# Fitting a nanobody to a YcgL domain

The target is the YcgL domain-containing protein I596_163 from Xanthomonadales, and the binder is a 125-residue nanobody. However plausible they look, the structures and binding effects here are all computed, not measured.

Target sequence: MDCFVYKSVRKNDTYIFLRDEEGFDVLPAPLAEQLGELAFVIALQLSPERKLAREDVNVVMRNLHEQGFHLQLPLPDDSFMMGPS

Starting design: QVQLVESGGGVVQPGRSLRLSCAASGSVSDIATMGWYRQAPGKQRELVASIIIGGGTTNYADSVKGRFTISRDNSKNTMYLQMNSLKPEDTAVYYCYAKARFVDPGRGRRGKIYWGQGTQVTVSS

Structure prediction before any mutation:
């Protein structure tokens, strides 16, 4: 499964994965406005064996299949929510 | 701003090879994709080959697959098109292009496209 990864310029560590290059028609208008300007990062080939830095590839593939995009938000800064470290 | 300068065009016999170069300057870090379009007289401009800077994915028109190879030298911000087994139907002006990485879906803004001035390739007996 092909995907195209964009990073929000405005929102820290916020990425949007799309099924098609510049295929923004699938984004709800409020989300597109919230993300603002995007910078293309990389084109990837997804498969169940692919490891992603933050997310389960199967969740990403499901969202791409079902809605045409996957939103990746930054990890929480508060380590208490992630347990002792 | 990005500037693109093509070189390497010329007149060659069928079956021969040429290598086109496209040097990028200016805001080169803003480039997501580079590639080549061509336009023969009286025809529409058509994609020949492209390369995505992130990940190196390439794409080719069916008419050139197996004969043309696109590559990039990151250290020189230069893209190449190796054209082997040239045919008369490859005769065209070849344009280097680059597409910017910045887009704005909320404003309907797609990646800006920069064009070179073009270089003539003529394949004839």
């Amino acid at each position: 499964m092909d995907c195209f990864v964009y990073k929000s310029v405005r929102k820290n560590d916020t990425y949007i994965f799309l099924r098609d290059e510049e295929g923004f028609d699938v984004l709800p208008a409020p989300l597109a406005e919230q993300l603002g300007e995007l910078a293309f990062v990389i084109a990837l080939q997804l498969s169940p064996e692919r490891k992603l830095a933050r997310e389960d590839v199967n969740v990403v593939m499901r969202n791409l299949h079902e809605q045409g995009f996957h939103l990746q938000l930054p990890l929480p800064d508060d380590s208490f929510m992630m347990g002792p470290s | 701003q990005v500037q693109l300068v093509e070189s390497g065009g010329g007149v060659v016999q069928p079956g021969r090879s040429l290598r086109l170069s496209c040097a990028a300057s200016g805001s080169v870090s803003d480039i997501a994709t580079m590639g080549w379009y061509r336009q023969a007289p009286g025809k529409q401009r058509e994609l020949v080959a492209s390369i995505i800077i992130g990940g190196g994915t390439t794409n080719y028109a069916d008419s050139v697959k197996g004969r043309f190879t696109i590559s990039r030298d990151n250290s020189k911000n230069t893209m190449y098109l190796q054209m082997n087994s040239l045919k008369p139907e490859d005769t065209a002006v070849y344009y280097c292009y680059a597409k910017a990485r910045f887009v704005d879906p909320g404003r309907g803004r797609r990646g800006k496209i920069y064009w070179g001035q073009g270089t003539q390739v003529t394949v004839s007996s």

Numbering is sequential along each chain, and residues belong to the binder unless marked as the target's.

The starting design leans on its third binding loop, CDR3. Arg101 and Val103 form backbone hydrogen bonds with target strand residues Phe40 and Leu38. Phe102, Val103 and Pro105 supply nonpolar packing, while Lys99 and Arg110 form salt bridges with an acidic target loop. Ala32 in CDR1 and Ile52 in CDR2 rest against target Phe40.

## CDR2 and the tip of CDR3

Thr57 grazes target Ala43, and Gly106 grazes target Ala32 and Glu33. After Thr57→Tyr/Gly106→Ala, does binding go down?

Prediction: No, it goes up, and this becomes the working design. Tyr57 packs against target Asp2, Ala43 and Leu44, hydrogen bonding to the aspartate and the leucine's backbone. Ala106 settles against target helix residues Ala32 and Glu33. Both larger residues probably fill spare room, though their contributions cannot be separated.

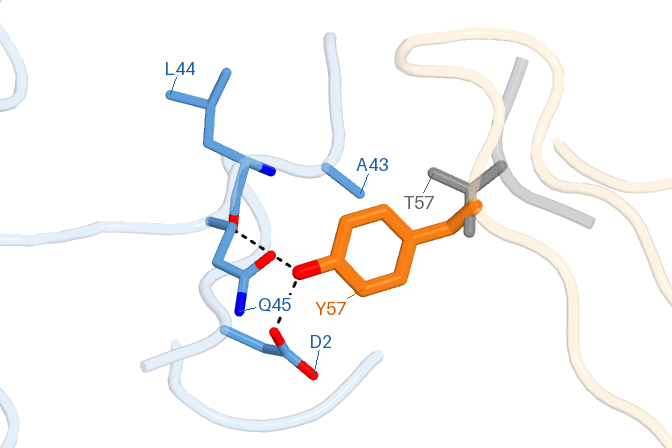
Thr57→Tyr beside target Asp2, Ala43 and Leu44, with the old side chain gray, the new orange and the target blue. Each close-up shows one of several predicted models, with close polar atoms joined by dashes; the discussion ignores those that don't recur across predictions.

Gly54 shares a backbone hydrogen bond with target Ala43, Gly55 brushes target Ile42 and Ala43, and Pro105 sits against target Phe24 and Leu38. Does Gly54→Thr/Gly55→Ala/Pro105→Leu disrupt association?

Prediction: Yes, severely. No reliable pose emerges. Glycine permits unusual backbone angles and proline restricts them, so either loop may lose its shape.

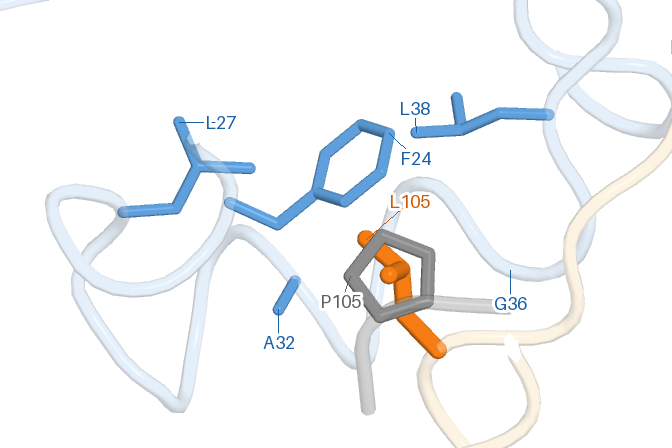
Pro105→Leu near target Phe24 and Leu38.

## CDR3 along the strand and acidic loop

Arg110 forms a salt bridge with target Glu22, while Pro105 covers target Phe24 and Leu38. Is Pro105→Ser/Arg110→Glu tolerated without loss of affinity?

Prediction: No, much affinity is lost. The binder's position becomes uncertain. Serine offers less nonpolar surface, and glutamate may be repelled by the acidic loop.

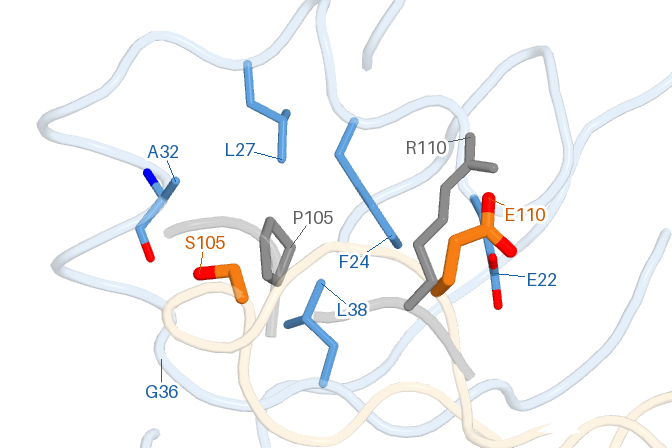
Pro105→Ser/Arg110→Glu laid onto the working design's pose, near target Glu22 and Phe24.

Phe102 lies against target Val9, Glu37 and Ala39, and Asp104 skims target Gly36 and Glu37. After Phe102→Trp/Asp104→Lys, does binding go down?

Prediction: Yes, sharply. There is no dependable pose. Lysine might seem suited to a nearby glutamate, but losing aspartate could unsettle the loop, or tryptophan could be too bulky.

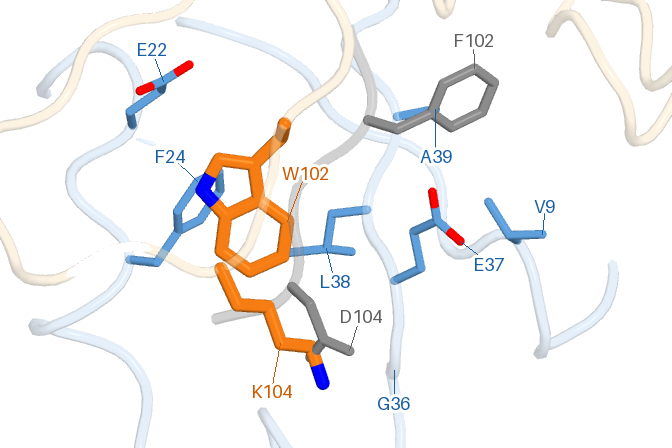
Phe102→Trp/Asp104→Lys near target Val9, Glu37 and Ala39.

Phe102 meets target Val9, Glu37 and Ala39, while Ala106 rests on the target helix. Does Phe102→Arg/Ala106→Ser disrupt association?

Prediction: Yes, association weakens. Arg102 keeps those neighbors and adds a salt bridge to target Glu37. However, Ser106 loses target Ala32, and Gly54 loses its backbone bond. The new charge pair apparently does not cover the costs.

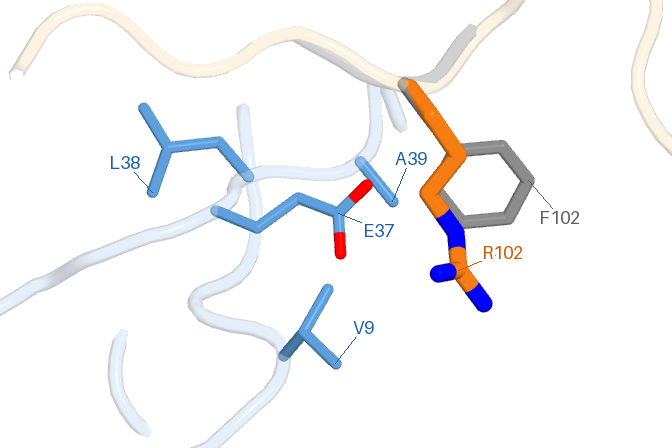
Phe102→Arg beside target Val9, Glu37 and Ala39.

Phe102 and Asp104 both border target Glu37, and Arg110 pairs with target Glu22. Is Phe102→Leu/Asp104→His/Arg110→Glu tolerated?

Prediction: No, affinity falls steeply. The binder cannot be placed reliably. Charge reversal at 110 is again a suspect, though it is not tested alone.

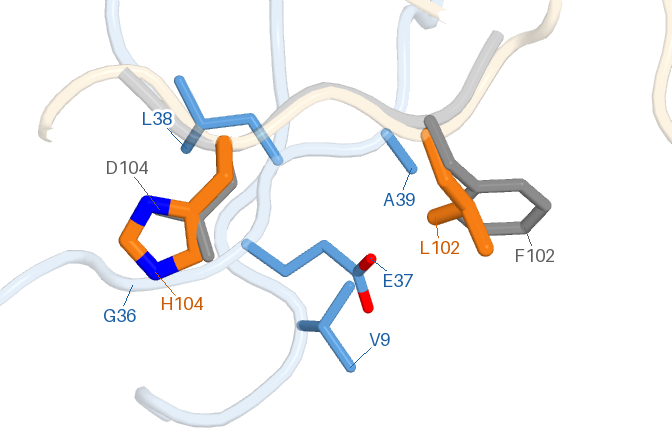
Phe102→Leu/Asp104→His near target Val9, Gly36 and Glu37.

Lys99 forms salt bridges with target Glu21 and Glu22, and the Gly111 backbone hydrogen bonds to the latter. After Lys99→Phe/Gly111→Pro, does binding go down?

Prediction: Yes, a long way. No convincing complex appears. Phenylalanine has no charge and proline no backbone NH, so both links to the acidic loop are probably lost.

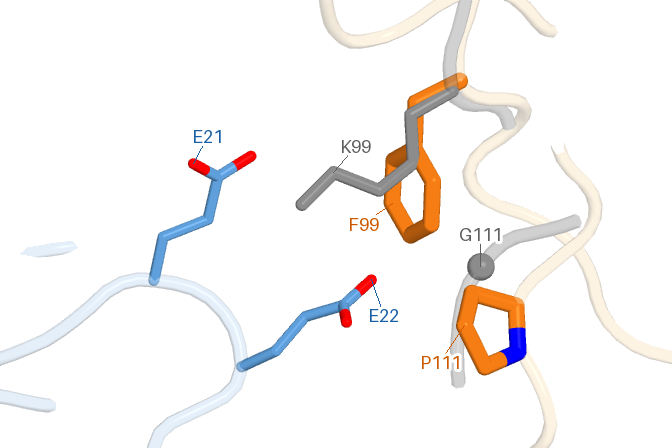
Lys99→Phe/Gly111→Pro laid onto the working design's pose, beside target Glu21 and Glu22.

Tyr57 bonds to target Asp2 and Leu44, Phe102 leans on target Val9, and Val103 nestles among target Tyr6, Glu22, Phe24 and Leu38. Does Tyr57→Thr/Phe102→Pro/Val103→Ile disrupt association?

Prediction: Yes, greatly. The pose is unresolved. One possibility is that proline, sitting between two residues that pair with the target strand, distorts their backbone.

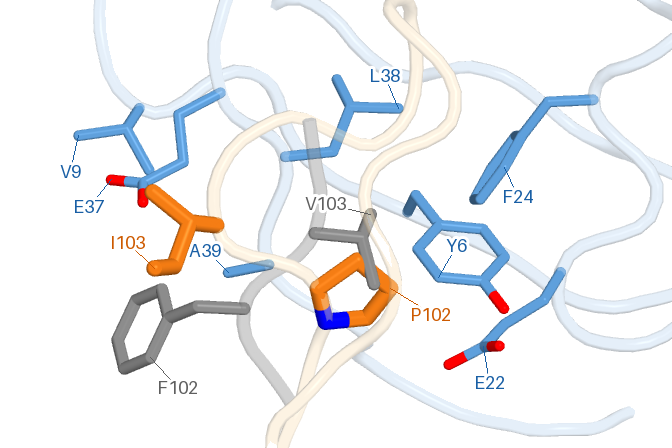
Phe102→Pro/Val103→Ile laid onto the working design's pose, near target Tyr6, Val9 and Leu38.

Asp104 lightly contacts target Gly36 and Glu37, and Pro105 presses on target Phe24 and Leu38. Is Asp104→Gly/Pro105→Val tolerated?

Prediction: No, the affinity loss is large. No clear pose remains. Valine is still nonpolar, but adding glycine while removing proline may leave the loop too flexible.

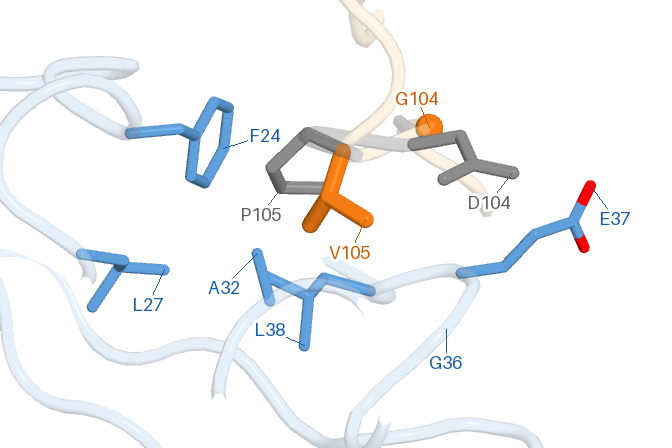
Asp104→Gly/Pro105→Val near target Phe24, Glu37 and Leu38.

Arg107 only just reaches target Glu33, much as Asp104 does target Glu37. After Asp104→Pro/Arg107→Gly, does binding go down?

Prediction: Yes, dramatically. The binder finds no trustworthy position. Such faint contacts do not explain the result, so loop shape may be responsible.

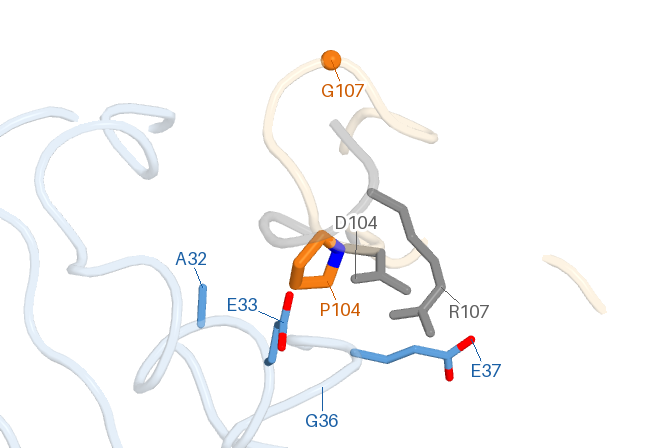
Asp104→Pro/Arg107→Gly near target Glu33 and Glu37.

## Around the target's aromatic residues

Ile52 touches target Phe4, Phe40 and Ala43, Tyr57 bonds to target Asp2 and Leu44, and Val103 sits against target Tyr6 and Phe24. Does Ile52→Thr/Tyr57→Leu/Val103→Ile disrupt association?

Prediction: No, association is promoted, and all three changes enter the working design. Thr52 releases target Phe4 but keeps its other partners. Leu57 gives up the hydrogen bonds and packs against target Asp2, Phe4, Ala43 and Gln45. Ile103 retains valine's contacts, while Arg110 gains target Phe24 and moves its salt bridge from target Glu22 to Asp25.

Better nonpolar fit may explain the gain, though no single change earns the credit. Ile103 now looks an unlikely cause of the earlier loss alongside Pro102.

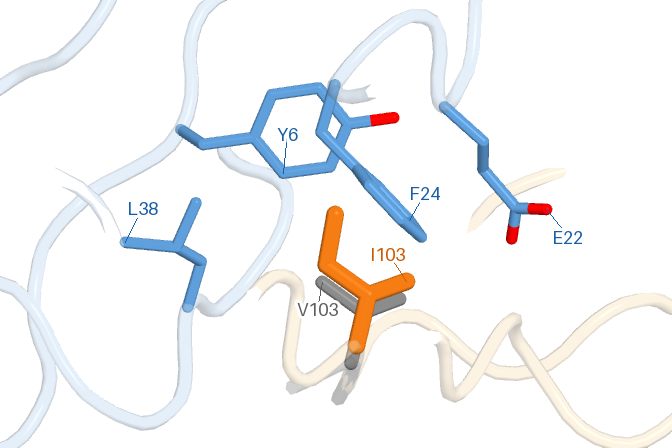
Val103→Ile among target Tyr6, Glu22, Phe24 and Leu38.

Pro105 now contacts target Phe24, Leu27 and Leu38, while Arg107 has no steady target partner. Is Pro105→Asp/Arg107→Asn tolerated?

Prediction: No, affinity drops heavily. The complex is poorly defined. Burying aspartate's charge against this oily patch is probably costly.

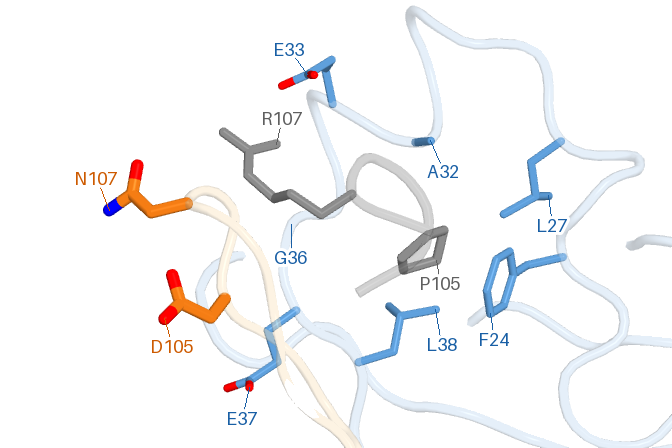
Pro105→Asp/Arg107→Asn laid onto the working design's pose, near target Phe24, Leu27 and Leu38.

## Across the three binding loops

Thr33 hydrogen bonds to target Glu21, Phe102 covers target Val9 and Ala39, and Arg109 brushes target Phe24. After Thr33→Val/Phe102→Ile/Arg109→Tyr, does binding go down?

Prediction: Yes, steeply. No pose is reliable. The loss of a bonding hydroxyl, a flat ring at 102 or a positive charge could each contribute.

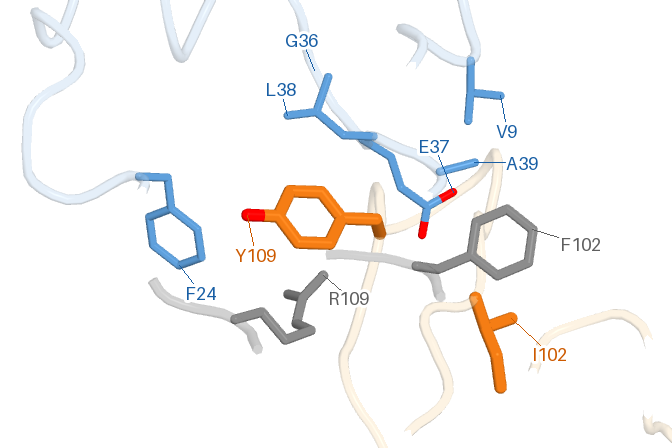
Phe102→Ile/Arg109→Tyr laid onto the working design's pose, near target Val9 and Phe24.

Gly54 bonds to target Ala43, Pro105 covers the oily patch, and Ala106 meets the target helix. Does Gly54→Asn/Pro105→Val/Ala106→Gln disrupt association?

Prediction: Yes, severely. Asn54 keeps the backbone bond and adds contacts with target Val41 and Ile42, and Thr33 and Arg109 gain contacts too. But Val105 loses target Leu27, Gln106 loses target Ala32, and Ile103 stops packing against target Glu22 and Leu38. Gains at the edges seem unable to offset a looser CDR3 core.

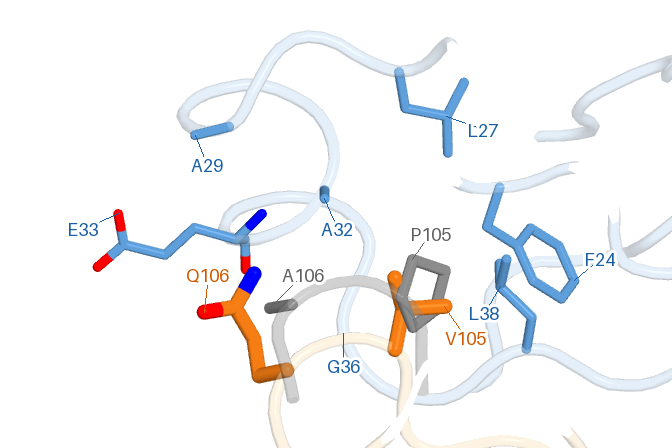
Pro105→Val/Ala106→Gln near target Phe24, Leu27, Ala32 and Glu33.

Lys99 pairs with target Glu21, Ile103 sits among target Tyr6, Phe24 and Leu38, and Gly108 skims target Phe24. Is Lys99→Leu/Ile103→Leu/Gly108→Thr tolerated?

Prediction: No, affinity is greatly reduced. The binder's placement is unclear. Leu99 cannot form a salt bridge, and leucine's different branching may fit poorly at 103.

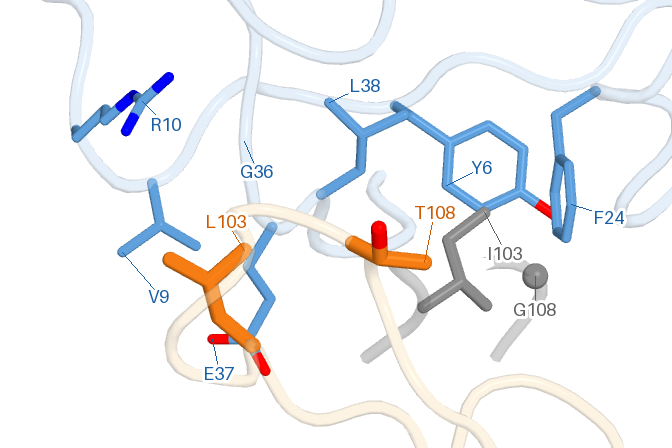
Ile103→Leu/Gly108→Thr laid onto the working design's pose, near target Tyr6, Phe24 and Leu38.

Phe102 and Ile103 lie against target Ala39 and Leu38 respectively, while Arg109 grazes target Phe24. After Phe102→Met/Ile103→Asn/Arg109→Trp, does binding go down?

Prediction: Yes, by a wide margin. No credible pose results. Polar asparagine in a largely nonpolar pocket is one plausible cause.

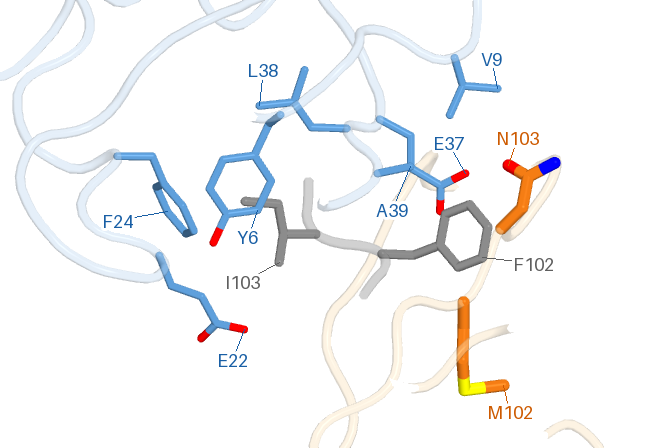
Phe102→Met/Ile103→Asn laid onto the working design's pose, near target Tyr6, Val9 and Leu38.

## The whole interface

The best design carries Ile52→Thr/Thr57→Leu/Val103→Ile/Gly106→Ala. It is predicted to bind far better than the start, with a confidently modelled interface.

Final design: QVQLVESGGGVVQPGRSLRLSCAASGSVSDIATMGWYRQAPGKQRELVASITIGGGLTNYADSVKGRFTISRDNSKNTMYLQMNSLKPEDTAVYYCYAKARFIDPARGRRGKIYWGQGTQVTVSS

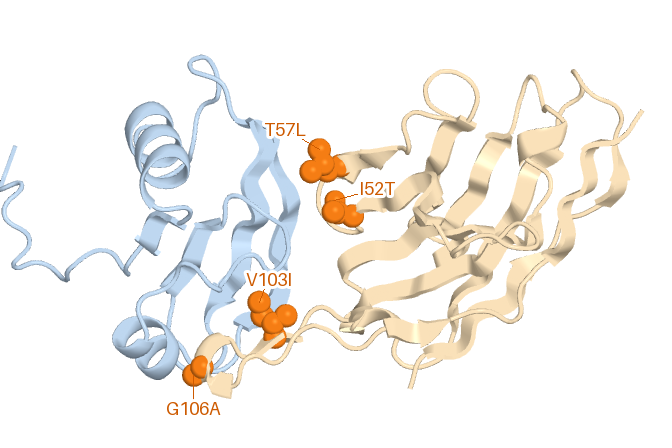
The final complex, with the target pale blue, the binder pale orange and side chains changed from the start as orange spheres.

The predictions favor backbone pairing from binder positions 54, 101 and 103 to target Ala43, Phe40 and Leu38, surrounded by close nonpolar packing. That means phenylalanine at 102, isoleucine or valine at 103, proline at 105 and a small alanine at 106, with Thr52 and Leu57 together in CDR2. Facing the target's acidic loop, they favor positive charges at 99 and 110, a hydroxyl at 33 and glycine at 111.

Because every variant combines changes, the warnings are inferences: avoid acids at 105 and 110, polar side chains in the nonpolar core, and changes likely to reshape CDR3, including replacing the lightly contacting Asp104.